The target is a DUF5666 domain-containing protein from an Acidobacteriaceae bacterium: MKKFVFGSLMAVSLCSFAAFADQLTGYVSDAHCGSAHSSPSEANSKCIDKCLKGGSDPVLVSNGKVMKFDADSKDKAAALAGKNVTVDGTVDGDVIKVNTIEEAKESK

The starting binder is an antibody Fv, numbered sequentially along each chain: VH: QVQLVQSGAEVKKPGSSVKVSCKASGYTFTDYFINWVRQAPGQGLEWMGEINPLYGSTYYNEKFKAKATITADKSTSTAYMELSSLRSEDTAVYYCARGEFGPPFGFDYWGQGTTVTVSS VL: DIQMTQSPSSLSASVGDRVTITCRASQDVDDYLNWYQQKPGKAPKLLIYYADSLQSGVPSRFSGSGSGTDFTFTISSLQPEDIATYFCQQSDNFPYTFGGGTKVEIK

Predicted structure:
Amino acid sequence: MKKFVFGSLMAVSLCSFAAFADQLTGYVSDAHCGSAHSSPSEANSKCIDKCLKGGSDPVLVSNGKVMKFDADSKDKAAALAGKNVTVDGTVDGDVIKVNTIEEAKESK
Amino acid sequence: QVQLVQSGAEVKKPGSSVKVSCKASGYTFTDYFINWVRQAPGQGLEWMGEINPLYGSTYYNEKFKAKATITADKSTSTAYMELSSLRSEDTAVYYCARGEFGPPFGFDYWGQGTTVTVSS
Amino acid sequence: DIQMTQSPSSLSASVGDRVTITCRASQDVDDYLNWYQQKPGKAPKLLIYYADSLQSGVPSRFSGSGSGTDFTFTISSLQPEDIATYFCQQSDNFPYTFGGGTKVEIK
């Protein structure tokens, strides 16, 4: 029997919350601007920095979706505001708990 | 054509509240900030705060944070500013204005203004 | 808060004159400086943004210059329809702040 049940592989792939958010990539914006900024530029960084200084929280824009950071993760995220990042952590709804966050490497 | 149309003039007693509306048309309401600016009689302009209508996120000038509440209704493309505990020094013309989500943050379109008069 | 000091507070000039208005910020605002025109009983109208960029539909007799703390607004040849009060505004940091205005009149 060389045919495997694709459902079993799908179930294994979905067995953990950490598996859904094992590694996320996105852009660090702020909650006031949200997905209006989704890529690095001087103009976007200026807007985000102004809003963070004004008390806005950092957010991750990933695949057009805006995700929040939990209270313990906000300072780590804010340090990378205006940058593309790779996040290793857990996701609960639309809230990210960061284990590690670092500026993304340029691909290819 | 971009248009911001505000509610009509209000005459109010001290201690009451007023809610000014600003209806946007001719553009996607959730793609721009709405700002509120006041001008007391014979005076200059003061920025009061701004809202991102998509998320309802607001920034206030600290001077007005206890006085003003800025909201937006995406379904009607309308922003609101409520002024509470009105006093005679709140007598002014109040403008809404559109701003882009980035530099230079200039206000490219303005409502016609709403005169609020607070008198006993 | 960033204080914007605008001068003069008023001026009178003849049609065809060059008019110059200055705006000084209490701290560096880079190029985030805008200029508005307000006619009596009307809302302000954006003329110049980012210190020196002309808003679409604004006549080329209007111009801006400067950076940092010192900014200049110029009408190269004053026209009758330019009777108004002019305001500078910094948009570098919250709260946004306006200059006190310059009332321009025709002699």

The site comprises a target loop from Ala31 to His37, a helical surface bearing Ala43, Lys46, Cys47, Lys50, Cys51 and Gly54, and Val66 on a strand. Initially, the heavy chain contacts both the loop and the helical surface, while the light chain meets target Lys46 and Lys50. All structures and binding changes here are computational predictions, not measurements. Each variant is compared with the reference, the best design up to that point.

Serine in place of heavy-chain Gly102, with lysine in place of light-chain Phe94, is predicted to weaken binding. Gly102 grazes target Cys47 and Phe94 rests against target Lys50 in the reference, but the variant has no reliable pose. Crowding at 102 or repulsion between the lysines could be responsible.

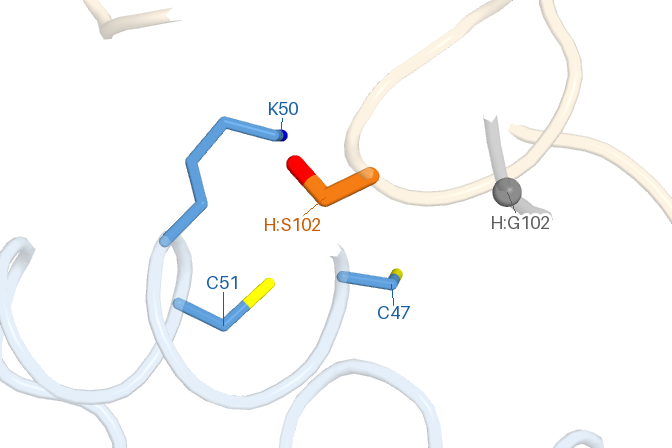
Serine in place of heavy-chain Gly102, overlaid on the reference pose near target Cys47, Lys50 and Cys51, with the old side chain gray, the new one orange and target residues blue. In every panel, a dashed line is a polar contact in that particular model; the description keeps to bonds found in a majority of the models.

Methionine in place of heavy-chain Phe101, in CDR-H3, leaves predicted binding essentially unchanged. Packing on target Ala36 is lost, but the backbone hydrogen bond to target His37 persists, suggesting that the ring is dispensable.

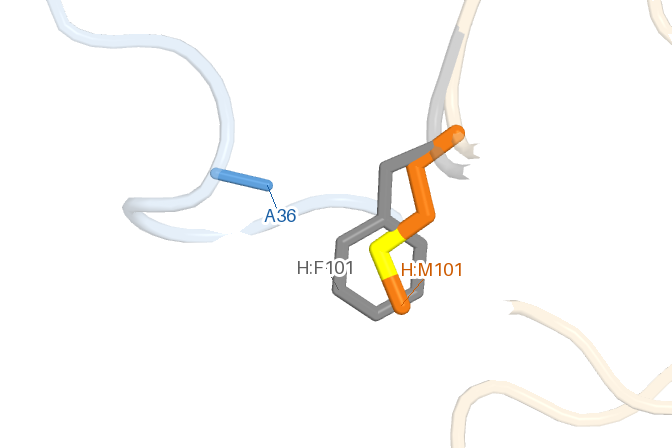
Methionine in place of heavy-chain Phe101, beside target Ala36.

A variant with asparagine in place of heavy-chain Ser57 and leucine in place of both light-chain Asp92 and Phe94 is predicted to bind worse. Its placement is uncertain. Ser57 hydrogen-bonds to target His32, where a larger residue may fit poorly, and leucine can reproduce neither the Asp92 salt bridge to target Lys46 nor the aromatic face at 94.

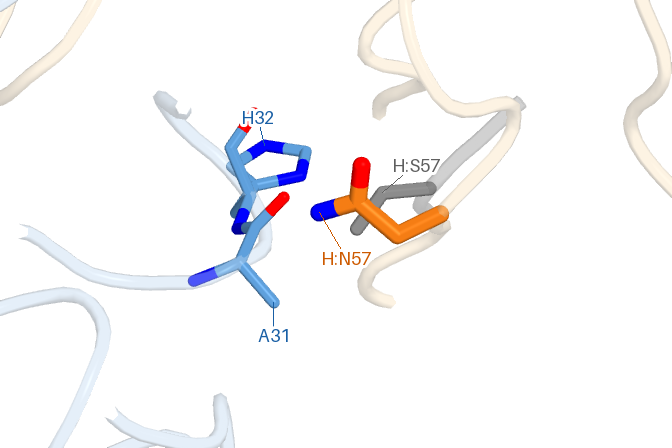
Asparagine in place of heavy-chain Ser57, overlaid on the reference pose near target Ala31 and His32.

Leucine in place of both heavy-chain Asn52 and Tyr55, with serine in place of light-chain Tyr96, is also predicted to weaken binding. The original residues hydrogen-bond to the target's His32 backbone, Ser35 and Lys50, respectively. No dependable pose emerges, perhaps because leucine side chains cannot form such bonds and serine has little reach.

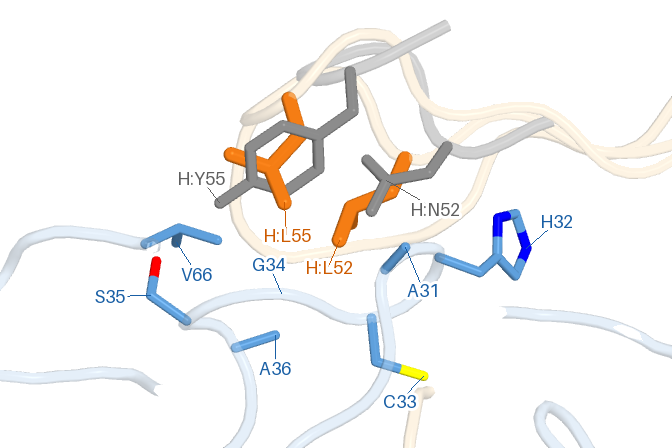
Leucine in place of heavy-chain Asn52 and Tyr55, with target Ala31 to Ala36 and Val66.

Pairing methionine in place of heavy-chain Phe101 with leucine in place of heavy-chain Phe107 makes no appreciable difference to predicted binding. Met101 here keeps both the target Ala36 packing and the His37 bond, and neither residue at 107 makes lasting contact with the target.

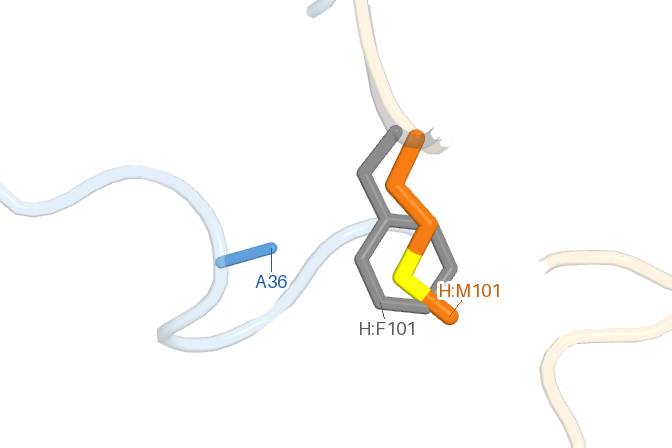
Methionine in place of heavy-chain Phe101, next to target Ala36.

Glutamate in place of heavy-chain Tyr55, methionine in place of heavy-chain Phe101 and tyrosine in place of light-chain Phe94 are together predicted to strengthen binding. Glu55 preserves the packing on target Gly34 and the hydrogen bonds to Ser35, while Tyr94 extends its packing from target Lys50 to Cys51. Met101, which retains the His37 bond, was neutral alone, so the gain probably involves one or both of the others. All three enter the reference.

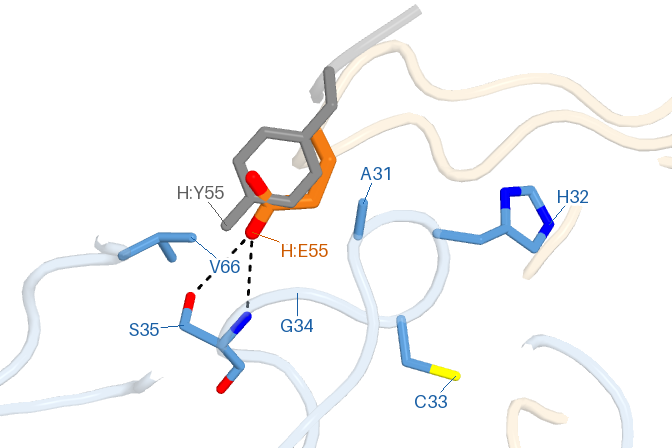
Glutamate in place of heavy-chain Tyr55, with target Ala31 to Ser35 and Val66.

Proline in place of heavy-chain Glu50 is predicted to weaken binding sharply. Glu50 hydrogen-bonds to target His32 in the reference, and the variant cannot be placed with confidence. Proline removes the accepting carboxylate and may also distort the base of CDR-H2.

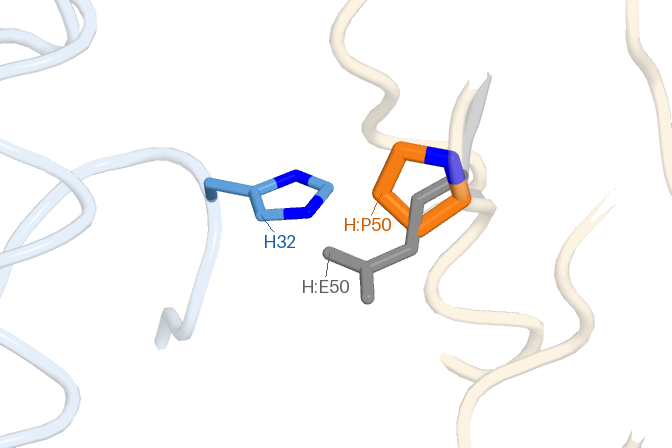
Proline in place of heavy-chain Glu50, overlaid on the reference pose beside target His32.

With tryptophan in place of heavy-chain Gly102 and glutamate in place of heavy-chain Phe105, the design is predicted to bind far worse. Phe105 lies against target Lys46, Cys47 and Lys50, with Gly102 close to Cys47. Added bulk at 102 or the loss of a nonpolar ring at 105 could explain why no clear pose remains.

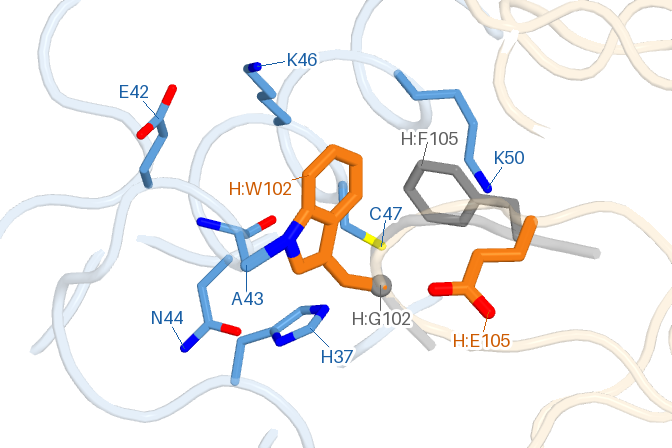
Tryptophan in place of heavy-chain Gly102 and glutamate in place of Phe105, among target residues including His37, Lys46, Cys47 and Lys50.

Tyrosine in place of light-chain Asn93 has little effect on predicted binding. Asparagine skims target Lys50 and Lys53, and tyrosine only Lys50, so the position appears peripheral.

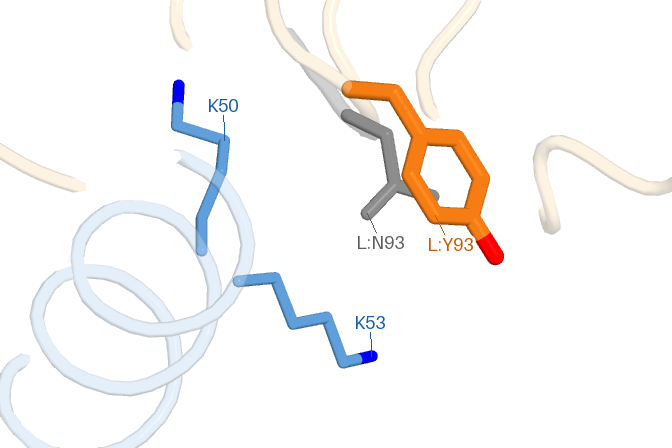
Tyrosine in place of light-chain Asn93, near target Lys50 and Lys53.

Phenylalanine in place of heavy-chain Asn52, histidine in place of heavy-chain Phe105 and phenylalanine in place of light-chain Tyr32 are predicted to weaken binding greatly. The pose becomes unreliable. Phenylalanine cannot supply the Asn52 hydrogen bonds to the target backbone at His32 and Cys33, and histidine makes the helix contact more polar. Position 32 at least retains a ring for target Lys46.

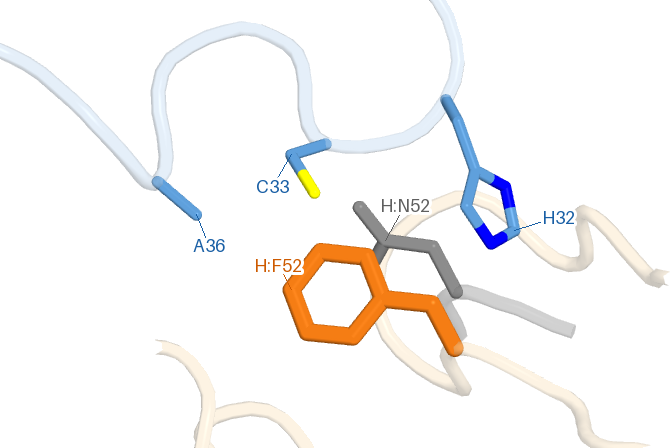
Phenylalanine in place of heavy-chain Asn52, with target His32, Cys33 and Ala36.

A variant carrying valine in place of heavy-chain Glu50, serine in place of heavy-chain Gly102 and serine in place of light-chain Tyr32 is predicted to bind much worse. It removes a hydrogen-bond partner of target His32 and a ring against Lys46, and adds a side chain near Cys47. With no trustworthy pose, these effects cannot be separated.

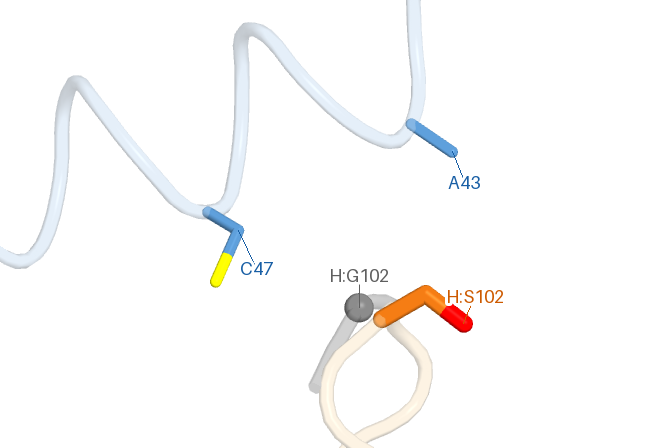
Serine in place of heavy-chain Gly102, overlaid on the reference pose near target Ala43 and Cys47.

Glycine in place of heavy-chain Ser57, with tyrosine in place of heavy-chain Phe105, is predicted to weaken binding severely. The binder again lacks a well-defined position. Glycine loses the hydroxyl that bonds to target His32, while tyrosine adds one that may not fit against the helix around Cys47.

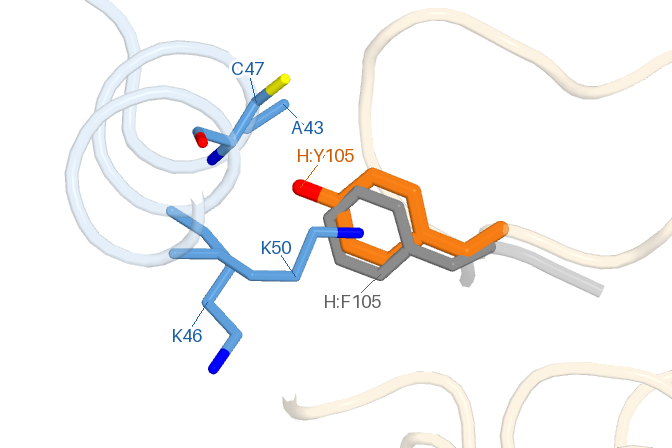
Tyrosine in place of heavy-chain Phe105, with target Ala43, Lys46, Cys47 and Lys50.

With threonine in place of heavy-chain Tyr59, the design is predicted to bind better. Tyrosine packs on target His32, Cys51, Gly54 and Ser56 and hydrogen-bonds to the backbone around the helix end, whereas threonine only brushes His32. Light-chain Tyr96 also stops packing on target Lys50. These losses do not explain the gain, but Thr59 is carried forward.

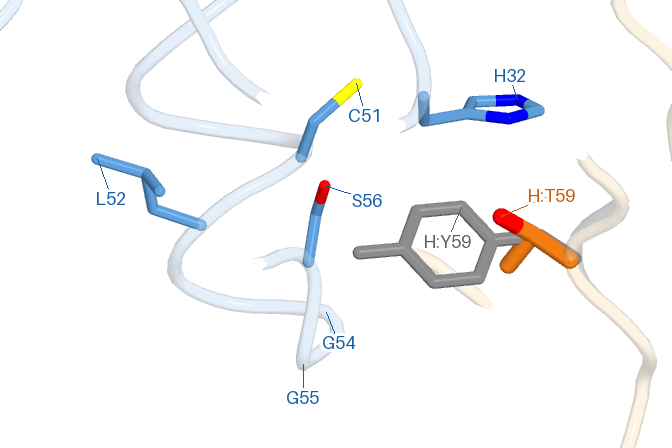
Threonine in place of heavy-chain Tyr59, with target residues including His32, Cys51, Gly54 and Ser56.

Glutamate in place of heavy-chain Met101 is predicted to bind far worse. Met101 bonds to target His37 through its backbone, which glutamate could also do, yet no credible pose results. Since phenylalanine and methionine are both tolerated, the likely problem is a charge in largely nonpolar surroundings.

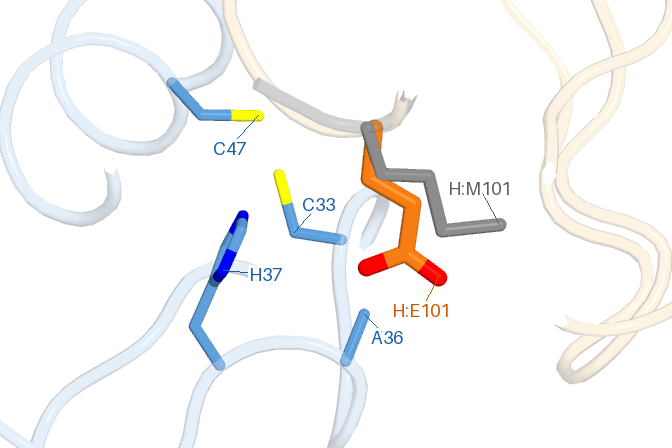
Glutamate in place of heavy-chain Met101, overlaid on the reference pose near target Cys33, Ala36, His37 and Cys47.

In the light chain, phenylalanine in place of Tyr32, aspartate in place of Ser91 and arginine in place of Asn93 are jointly predicted to weaken binding. Phe32 still packs on target Lys46, and Asp91 and Arg93 only graze Lys50, so the new acid gains no salt bridge. Packing on target Cys47 passes from heavy-chain Phe105 to Phe33. That shift, or a positive charge near the lysines, may account for the loss.

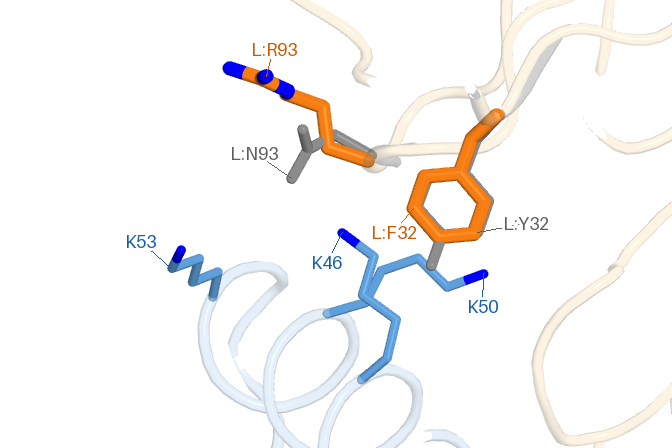
Phenylalanine in place of light-chain Tyr32 and arginine in place of Asn93, with target Lys46, Lys50 and Lys53.

Alanine in place of heavy-chain Ile51, with aspartate in place of light-chain Tyr96, is predicted to strengthen binding. At 96, a hydrogen bond to target Lys50 becomes a salt bridge, while position 51 remains marginal to His32. Heavy-chain Phe33 and Leu54 gain packing on target Cys47 and Ala36, respectively, and Ser57 rearranges its bonding to His32. The charge pair is a plausible cause, though it is not tested alone. Both substitutions join the reference.

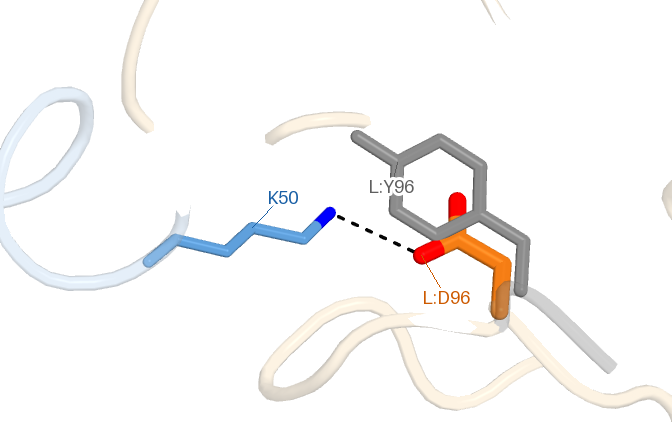
Aspartate in place of light-chain Tyr96, beside target Lys50.

Asparagine in place of light-chain Asp92 leaves predicted binding about level. In this reference, Asp92 no longer pairs with target Lys46 and merely skirts Lys50. Asn92 gains a hydrogen bond to Lys46, without evident benefit.

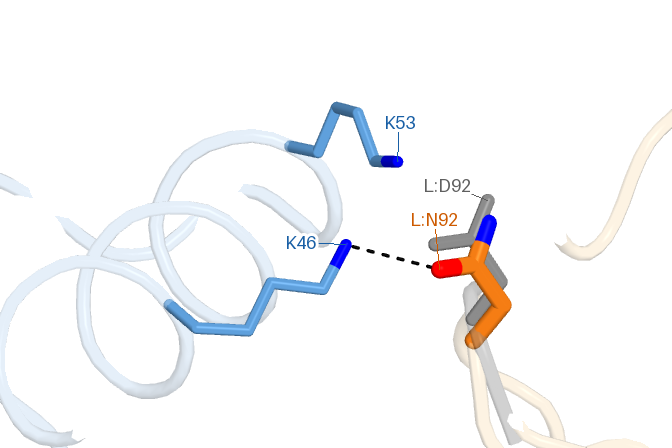
Asparagine in place of light-chain Asp92, near target Lys46 and Lys53.

Threonine in place of light-chain Ser53 is predicted to be neutral. Neither side chain at this CDR-L2 position consistently reaches the target.

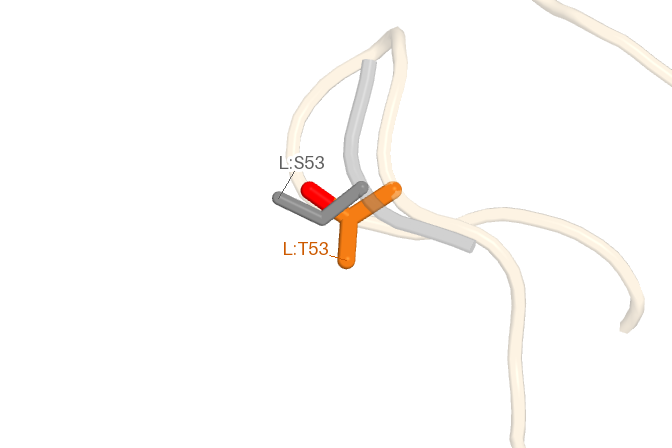
Threonine in place of light-chain Ser53, with no target residue close enough to draw.

The best design carries heavy-chain Ala51, Glu55, Thr59 and Met101 and light-chain Tyr94 and Asp96. It is predicted to bind far better than the starting design, with moderate confidence in the modelled interface.

Its sequence is: VH: QVQLVQSGAEVKKPGSSVKVSCKASGYTFTDYFINWVRQAPGQGLEWMGEANPLEGSTTYNEKFKAKATITADKSTSTAYMELSSLRSEDTAVYYCARGEMGPPFGFDYWGQGTTVTVSS VL: DIQMTQSPSSLSASVGDRVTITCRASQDVDDYLNWYQQKPGKAPKLLIYYADSLQSGVPSRFSGSGSGTDFTFTISSLQPEDIATYFCQQSDNYPDTFGGGTKVEIK

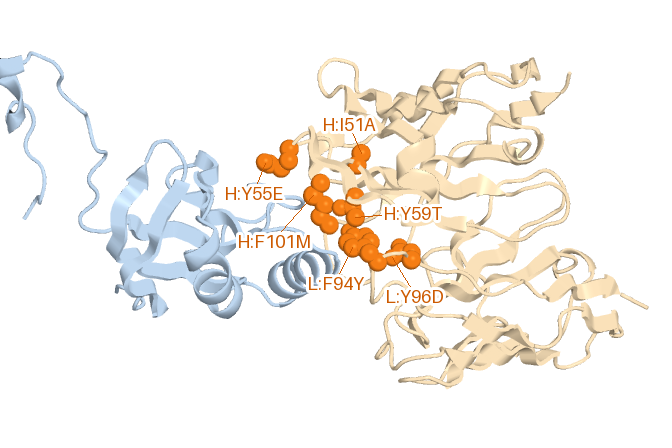
The final complex, with the target pale blue, the binder pale orange and side chains that differ from the start as orange spheres.

On the target loop, the predictions favor polar partners: heavy-chain Glu50, Asn52 and Ser57 around His32, and a hydrogen-bonding side chain such as Glu55 at Ser35. Heavy-chain Phe33 and Leu54 add packing, threonine is preferred to tyrosine at 59, and position 101 suits a nonpolar side chain, with its backbone bonded to target His37. On the helical surface, they favor heavy-chain Pro103 and Phe105 beside an unchanged Gly102, light-chain Tyr32 against target Lys46, and light-chain Tyr94 and acidic Asp96 at target Lys50.

The clearest substitutions to avoid are proline at heavy-chain 50 and glutamate at heavy-chain 101, each strongly unfavorable alone. Every variant altering heavy-chain Asn52, Ser57, Gly102 or Phe105 is also predicted to bind worse, although always alongside other substitutions. More contacts do not by themselves improve predicted binding to this target.